Varying a minibinder against 5-formyltetrahydrofolate cyclo-ligase

The target is 5-formyltetrahydrofolate cyclo-ligase from a Rhodothermaceae bacterium.

Target sequence: MVPNKSTLRSRCRAARRSLTGEEYRSECRRIVARAASLPQLLEARTVLSYWPKIEAREIDIRPLNCWLRAQGYTVLLPIIEPYSKRPRMHWGSFDHEGSFVVNRWDISEPASRSNTPAEGIDLVVVPGLGFDLSGHRIGYGGGFYDTLFEHVDSFKLGMVIDDCLLENLPADPHDVPVNCIVTGSRTLYLDQQ

Starting binder: MARKKLTPKERRKRRRRARRSFLEWYFPDVSDESSKEDRDMLNLLKKELAELDAEEAEDKRKE

Predicted structure:
């Protein structure tokens, strides 16, 4: 009884749209507060985060990104390579909100790549439309994070609204689950230890 | 350059400092008019801060 990914994407998009503006902002605030309590985040030095598309109601992680930078963390943001048979991701430092370039997919990216190696990333914040209770993710279908996880073995933190935390989703045996999921009401550690 | 491993005490101290900083930064605007979920979250964070204060006071007595 596991719907296909296309059906689940549609349900999660609908769930996002059903929130009022204040409900969305409240859920984002609570998610950020829960994330800022995680030992893995607080003890990190270098975090690969993301810059949210607010109009798509991605979790608004911008306050967390700004706070991390103000505290002296290195905050990296994705840079997407446009000409690969496989999706490829690089990263650049987050300096200021206004220092972005817009790529061919209308996504804001840092202007230049960072020399930080993959081994230097302590934690990755992983966006997704939905997550299940095993840590698997439904994204927008680009595969960039799946490819990233072949090379980055950092603690992986997923963020999602309560209504898009799913019981199950179809998963490829090669998919790498996240280690922890935070919603507005829950923190779920998913490491098998 | 290999990064230095933190001892358990150093990790706890770093977490305490970061949690204090986060509360000062992020939740000053939660009020009686905020949603129950927002108020409950702020109360939880304040309770954690008080627990960290108690741990810090206990660590000082053991010095």
């Amino acid at each position: 009884m596991v719907p296909n990914k296309s059906t689940l994407r549609s349900r999660c998009r609908a769930a996002r749209r059903s929130l009022t503006g204040e409900e969305y902002r409240s859920e984002c605030r609570r998610i950020v507060a829960r994330a800022a309590s995680l030992p893995q985040l607080l003890e990190a030095r270098t975090v690969l985060s993301y810059w949210p598309k607010i109009e798509a109601r991605e979790i608004d992680i911008r306050p967390l990104n700004c706070w991390l930078r103000a505290q002296g963390y290195t905050v990296l943001l994705p840079i997407i390579e446009p000409y690969s048979k496989r999706p490829r991701m690089h990263w650049g430092s987050f300096d200021h909100e206004g220092s972005f370039v817009v790529n061919r997919w209308d996504i804001s990216e840092p202007a230049s790549r960072s020399n930080t190696p993959a081994e230097g990333i302590d934690l990755v914040v992983v966006p997704g439309l939905g997550f299940d209770l095993s840590g698997h993710r439904i994204g927008y279908g680009g595969g960039f994070y799946d490819t990233l996880f072949e090379h980055v073995d950092s603690f992986k933190l997923g963020m999602v609204i309560d209504d898009c935390l799913l019981e199950n989703l179809p998963a490829d045996p090669h998919d790498v689950p996240v280690n922890c999921i935070v919603t507005g009401s829950r923190t779920l550690y998913l490491d098998q230890q | 350059m290999a990064r230095k491993k933190l001892t358990p005490k150093e990790r706890r101290k770093r977490r305490r400092r970061a949690r204090r900083s986060f509360l000062e930064w992020y939740f000053p605007d939660v009020s009686d008019e905020s949603s129950k979920e927002d108020r409950d979250m702020l109360n939880l964070l304040k309770k954690e801060l008080a627990e960290l204060d108690a741990e810090e006071a206990e660590d000082k007595r053991k010095e």

Every structure and binding effect described here is predicted by computation, not measured.

Q: The first variant changes binder Arg19 to Met and Ser21 to Glu, both in the first helix. Arg19 hydrogen-bonds to the backbone of target Ser37 and touches target Leu42; Ser21 hydrogen-bonds to target Trp67 and Gln71. If only predicted improvements are worth making, does this qualify?

A: It doesn't; predicted binding falls sharply, and the starting design remains the running best. No reliable complex emerges. Glutamate may fit poorly where the small serine sits, but either substitution could be responsible.

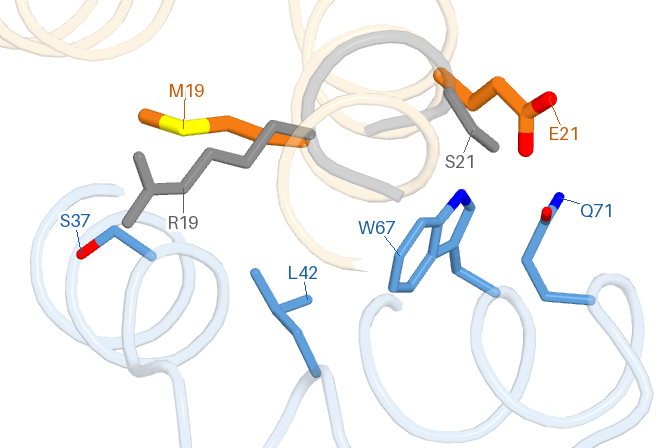
Arg19 to Met and Ser21 to Glu near target Ser37, Leu42, Trp67 and Gln71, with old side chains gray, new ones orange and target residues blue. Only one of the repeated predictions is pictured each time, with dashes for its possible hydrogen bonds; a bond that most other predictions lack is treated as absent in the text.

Q: Also in the first helix, binder Phe22 lies against target Val32, Ala33, Ala36 and Trp67, and binder Tyr26 against target Arg29, Val32 and Pro63. Will Phe22 to Tyr with Tyr26 to Ala let the binder engage more strongly?

A: No, far less strongly in the prediction, which cannot place the binder with confidence. Adding a hydroxyl to a nonpolar patch while removing a neighboring ring plausibly spoils the packing.

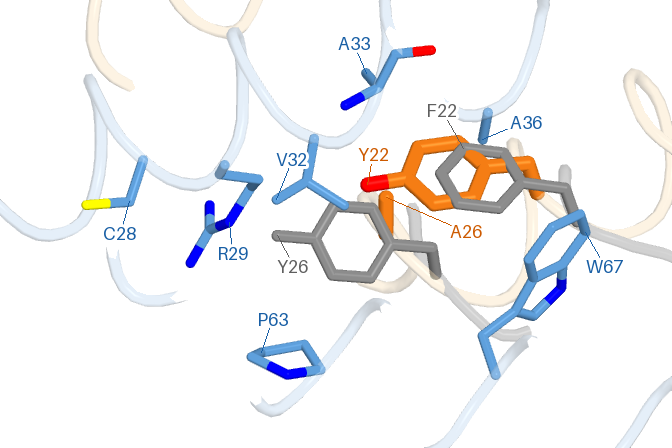
Phe22 to Tyr and Tyr26 to Ala near target Arg29, Val32, Ala33, Ala36, Pro63 and Trp67.

Q: Binder Met41, in the second helix, rests on target Arg30, Ala33 and Arg34. Is binding impaired by Met41 to Trp, together with Tyr26 to Met at the contact with target Arg29, Val32 and Pro63?

A: Yes, predicted binding is badly impaired, and the new contacts are uncertain. Rigid tryptophan may be too bulky at 41, and methionine may not replace the flat ring at 26.

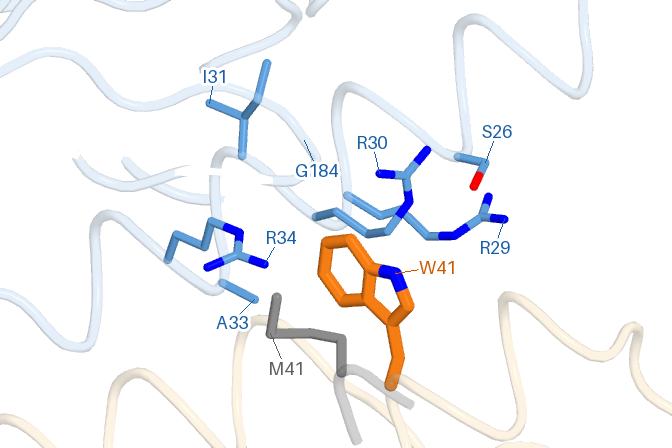
Met41 to Trp, overlaid on the earlier pose, near target Arg30, Ala33 and Arg34.

Q: Binder Arg15, in the first helix, touches target Pro39 and Leu42 and forms a salt bridge with target Glu43. Say we change Arg15 to Trp, and also Tyr26 to Val beside target Val32. Gain, loss, or no real change?

A: A large predicted loss, with no dependable pose. Tryptophan cannot keep the salt bridge and valine has less reach than tyrosine, so both may contribute.

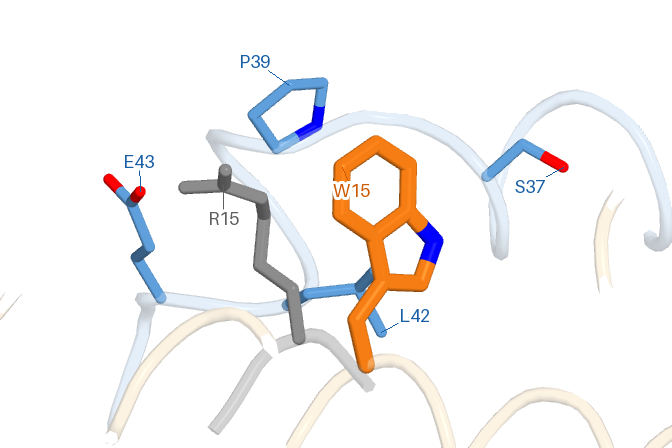
Arg15 to Trp near target Pro39, Leu42 and Glu43.

Q: Binder Arg3, in the opening loop, touches target Arg45 and pairs with target Asp122. With Arg3 to Met, plus Tyr26 to Asn beside target Val32 and Pro63, does the variant bind more tightly than the running best?

A: No; predicted binding is weaker and the placement unresolved. Every variant lacking the Tyr26 ring has lost ground, which suggests that it matters, although none changes it alone.

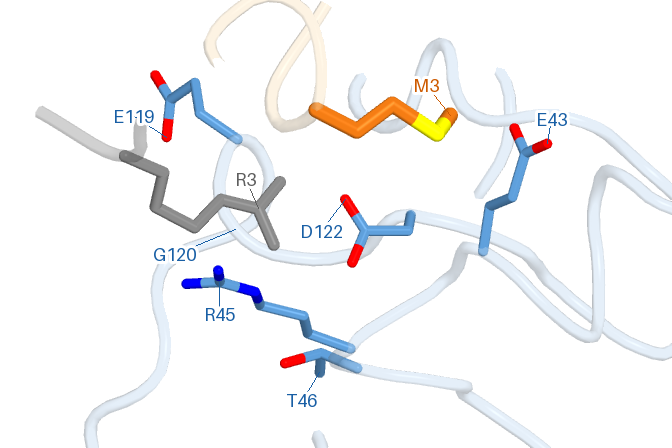
Arg3 to Met, overlaid on the earlier pose, near target Arg45 and Asp122.

Q: Binder Arg3 pairs with target Asp122, and binder Arg19 bonds to the backbone of target Ser37. On a budget reserved for improvements, does Arg3 to Trp with Arg19 to Leu qualify?

A: It qualifies; predicted binding goes up, and this becomes the running best. Trp3 makes no lasting contact, and Leu19 only grazes target Ala36 and Leu42. Binder Arg14 gains a hydrogen bond to the backbone of target Glu43. Binder Asp38 escapes the like charge of target Glu22 but loses bonds to target Ser26 and Arg30. Leucine may suit its nonpolar neighbors, though these mixed changes do not clearly explain the gain.

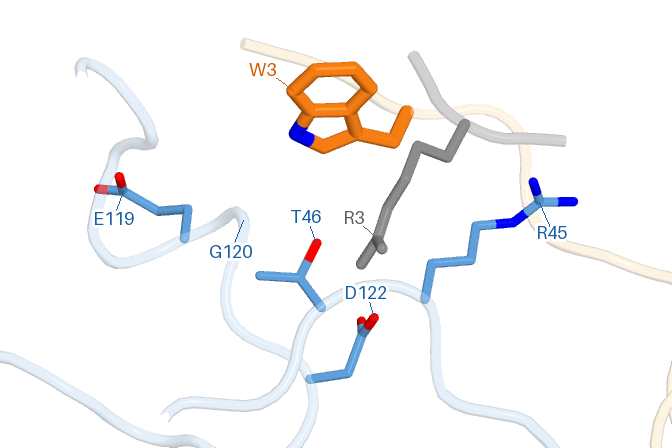
Arg3 to Trp near target Arg45 and Asp122.

Q: Binder Ser21 still bonds to target Trp67 and Gln71, and binder Phe22 covers target Val32, Ala33, Ala36 and Trp67. Will Ser21 to His with Phe22 to Tyr make the binder engage more strongly?

A: No, it is predicted to engage far less strongly, without a settled pose. Enlarging both side chains may crowd target Trp67.

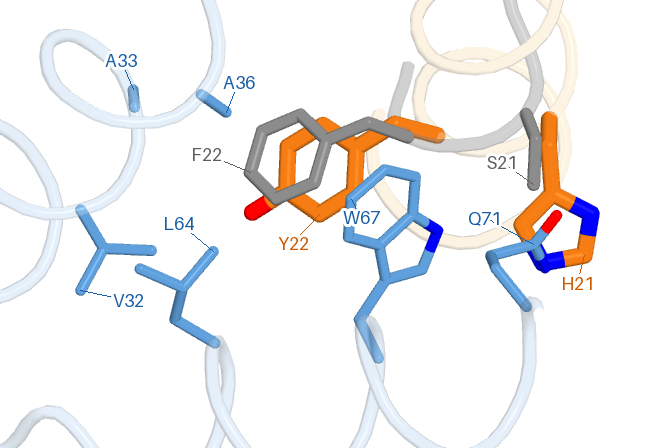
Ser21 to His and Phe22 to Tyr, overlaid on the earlier pose, near target Val32, Trp67 and Gln71.

Q: Binder Leu6, in the opening loop, brushes target Arg45, while binder Met41 lies across target Arg30, Ala33 and Arg34. Is binding impaired by Leu6 to Tyr with Met41 to Glu?

A: Yes, severely in the prediction, which yields no trustworthy complex. Despite the nearby target arginines, position 41 may need nonpolar packing more than an opposite charge. An effect of Tyr6 cannot be excluded.

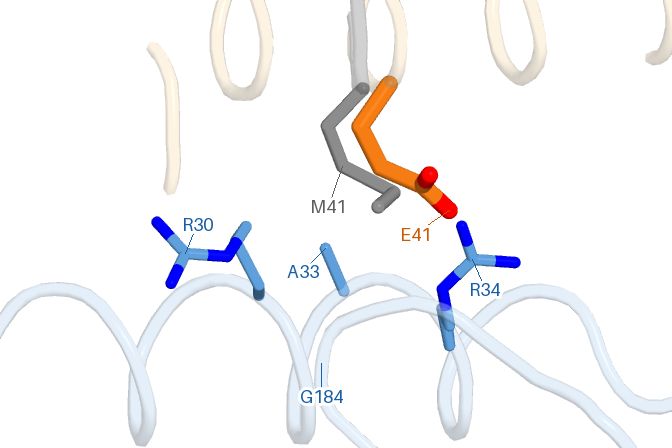
Met41 to Glu near target Arg30, Ala33 and Arg34.

Q: In the binder's second helix, Leu44 lightly touches target Arg34, and Leu45 sits against target Ala33. Say we introduce Leu44 to Val and Leu45 to Lys. Gain, loss, or no real change?

A: A large computed loss, leaving the binder's position in doubt. Lysine may be unwelcome because it turns a nonpolar contact into a positive charge near several target arginines.

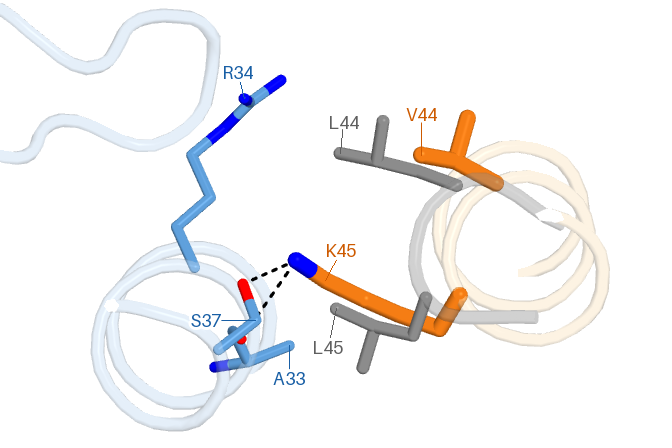
Leu44 to Val and Leu45 to Lys near target Ala33, Arg34 and Ser37.

Q: Binder Arg11, in the first helix, touches target Glu43, and binder Asp38, in the second, forms a salt bridge with target Arg29. Does Arg11 to Lys with Asp38 to Trp give tighter binding than the running best?

A: No, predicted binding is essentially unchanged, and neither substitution is kept. Lys11 still touches target Glu43, Trp38 leans on target Arg29, and binder Tyr26 gains a hydrogen bond to that arginine's backbone. The new contacts may roughly offset the lost salt bridge.

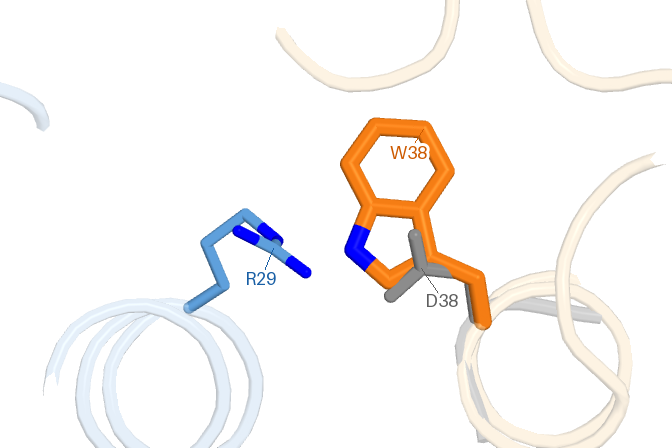
Asp38 to Trp beside target Arg29.

Q: In the binder's second helix, Glu37 touches target Arg30, while the binder's own Leu42 has no stable target contact. Does Glu37 to Gly with Leu42 to Ala qualify as an improvement?

A: It does; predicted binding rises, and both substitutions enter the running best. Neither new residue holds a target contact, though binder Tyr26 gains a backbone hydrogen bond with target Arg29. The benefit may be indirect, through how the second helix settles.

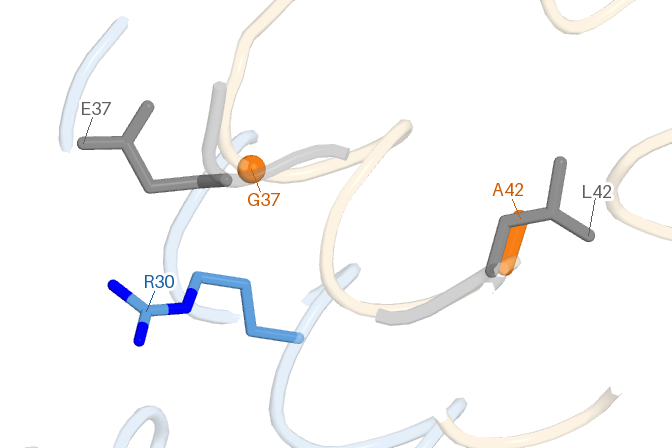
Glu37 to Gly and Leu42 to Ala, shown with target Arg30.

Q: Neither binder Lys13, in the first helix, nor binder Ala42 consistently touches the target. Will Lys13 to Ala with Ala42 to Leu strengthen engagement?

A: No, predicted engagement is much weaker. The new residues also stay off the target, but binder Tyr26 loses its backbone bond with target Arg29. That bond arrives with Ala42 and leaves with it, hinting that a small residue helps here, although losing Lys13 may also matter.

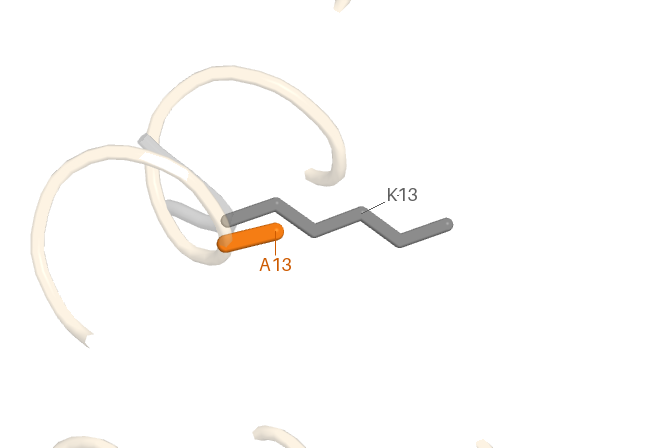
Lys13 to Ala, with no target residue near enough to draw.

Q: Binder Arg14, in the first helix, hydrogen-bonds to the backbone of target Leu42, Glu43 and Ala44, and binder Leu45 now touches target Ser37. Is binding impaired by Arg14 to Asp with Leu45 to Ser?

A: Yes, modelled binding is greatly impaired, and no clear pose remains. Aspartate cannot donate hydrogen bonds to backbone carbonyls as arginine does, and serine offers little nonpolar surface; either could explain the drop.

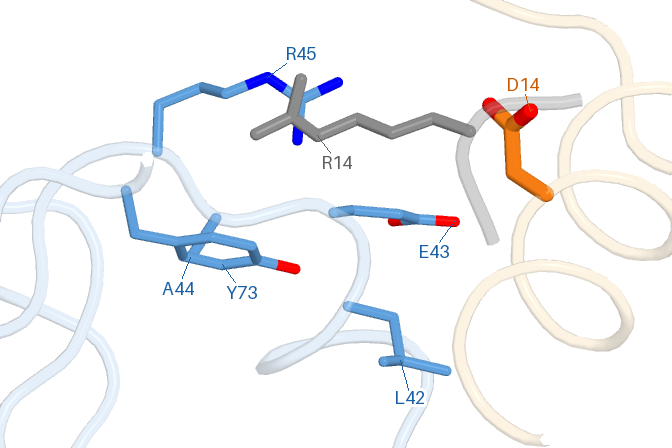
Arg14 to Asp near target Leu42, Glu43, Ala44 and Arg45.

Q: Binder Ala18, in the first helix, touches target Leu42 and Trp67, while binder Ser35, in the connecting loop, has no regular partner on the target. Say we change Ala18 to Leu and Ser35 to Pro. Gain, loss, or no real change?

A: A predicted gain, and both are carried into the running best. Leu18 keeps alanine's contacts and also reaches target Gln71 and Tyr73, while binder Arg14 stops packing against target Glu43. Leucine probably fills spare room, though Pro35, still without a steady contact, could help by stiffening the loop.

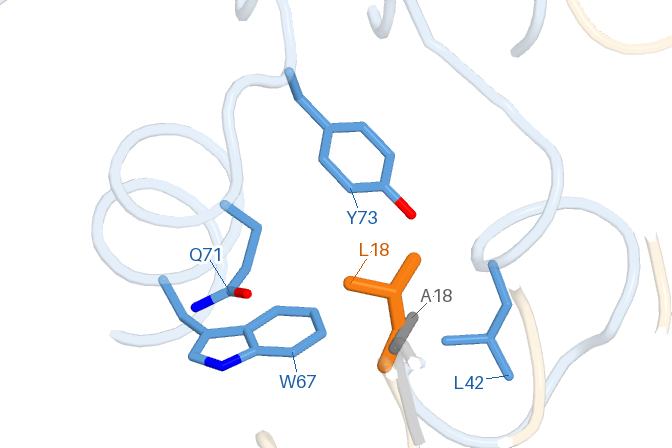
Ala18 to Leu near target Leu42, Trp67, Gln71 and Tyr73.

Q: Binder Met41 touches target Arg30, Ala33 and Arg34, and binder Leu44 also rests on that last arginine. With Met41 to Ile and Leu44 to Glu, is binding tighter than in the running best?

A: No, predicted binding is about the same, so the running best stands. Ile41 keeps methionine's partners, and Glu44 forms a salt bridge with target Arg34. Binder Tyr26 and Asp38 gain packing, but Tyr26 loses its backbone bond with target Arg29. These changes may cancel out.

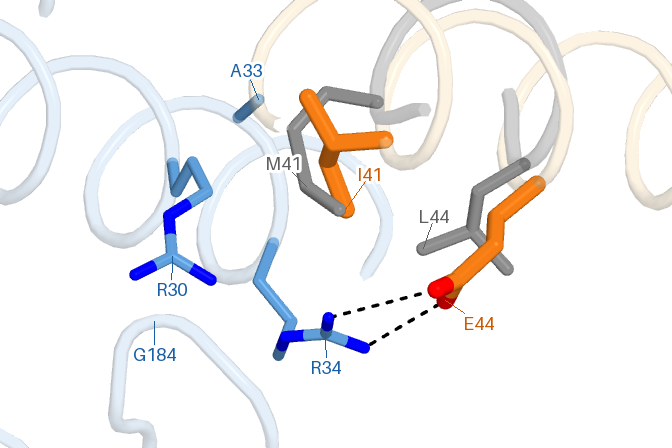
Met41 to Ile and Leu44 to Glu near target Arg30, Ala33 and Arg34.

Q: Binder Ala2, in the opening loop, skims target Arg45, and binder Phe22 sits on target Val32, Ala33, Ala36 and Trp67. Does Ala2 to Ser with Phe22 to Tyr earn a place in a budget for improvements only?

A: It doesn't; predicted binding goes down. Ser2 makes no lasting contact, and Tyr22 no longer touches target Val32. Nearby, binder Trp25 shifts from target Pro63 to Ala70, and binder Tyr26 leaves target Arg29 for the backbone of target Pro63. The added hydroxyl seems to displace this aromatic cluster.

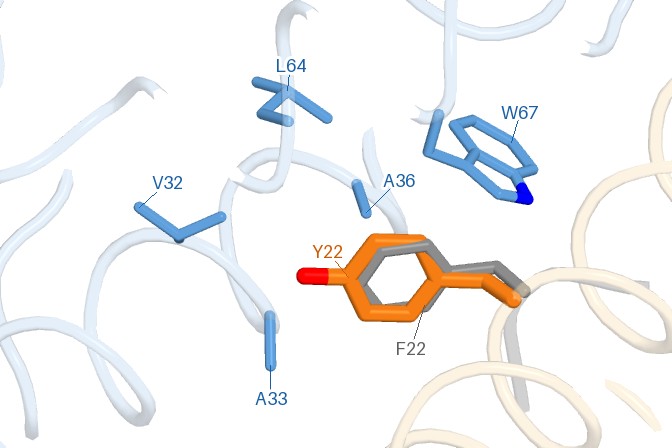
Phe22 to Tyr near target Val32, Ala33, Ala36, Leu64 and Trp67.

Q: With binder Phe22 on that same patch and binder Met41 on target Arg30, Ala33 and Arg34, will Phe22 to Tyr with Met41 to Ile let the binder engage more strongly?

A: No, less strongly by prediction, and neither is kept. Ile41 retains its contacts, but Tyr22 again loses target Val32, and binder Trp25 and Tyr26 shift as before. The same rearrangement with a different companion substitution points to Tyr22 as the likely cause.

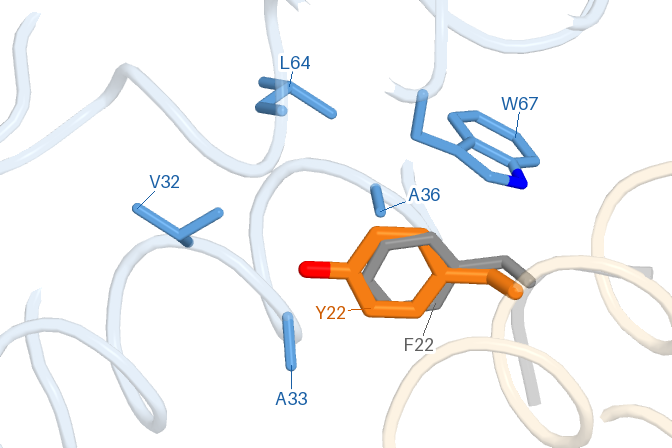
Phe22 to Tyr, shown with target Val32, Ala33, Ala36, Leu64 and Trp67.

The best design overall carries Arg3 to Trp, Ala18 to Leu, Arg19 to Leu, Ser35 to Pro, Glu37 to Gly and Leu42 to Ala. It is predicted to bind far better than the start, with a confidently modelled interface.

Final binder: MAWKKLTPKERRKRRRRLLRSFLEWYFPDVSDESPKGDRDMANLLKKELAELDAEEAEDKRKE

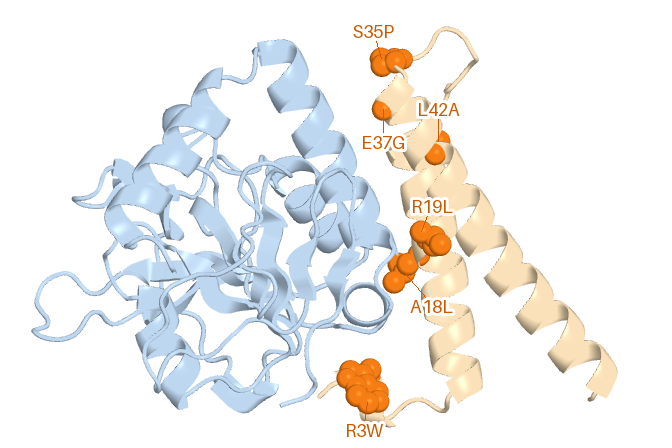
The final complex, with the target pale blue, the binder pale orange and side chains that differ from the start as orange spheres.

The predictions favor a binder whose first helix lays nonpolar side chains over target Val32, Ala33, Ala36, Leu42 and Trp67. That means leucine at binder position 18, phenylalanine at 22 and aromatic rings at 25 and 26, with a small serine at 21 bonding to target Trp67 and Gln71. Beside this core, they favor positive residues at binder positions 11 and 15 facing target Glu43, and arginine at 14 reaching the target backbone. In the second helix, they favor nonpolar residues at 41 and 45 and small ones at 37 and 42, while 38 and 44 appear to accept either packing or a salt bridge.

The predictions argue against tyrosine at binder position 22, loss of the ring at 26, larger residues at 21, an acid at 14, tryptophan at 15 or 41, and polar or charged residues at 41 or 45. Because every variant pairs two substitutions, each of these preferences remains an inference.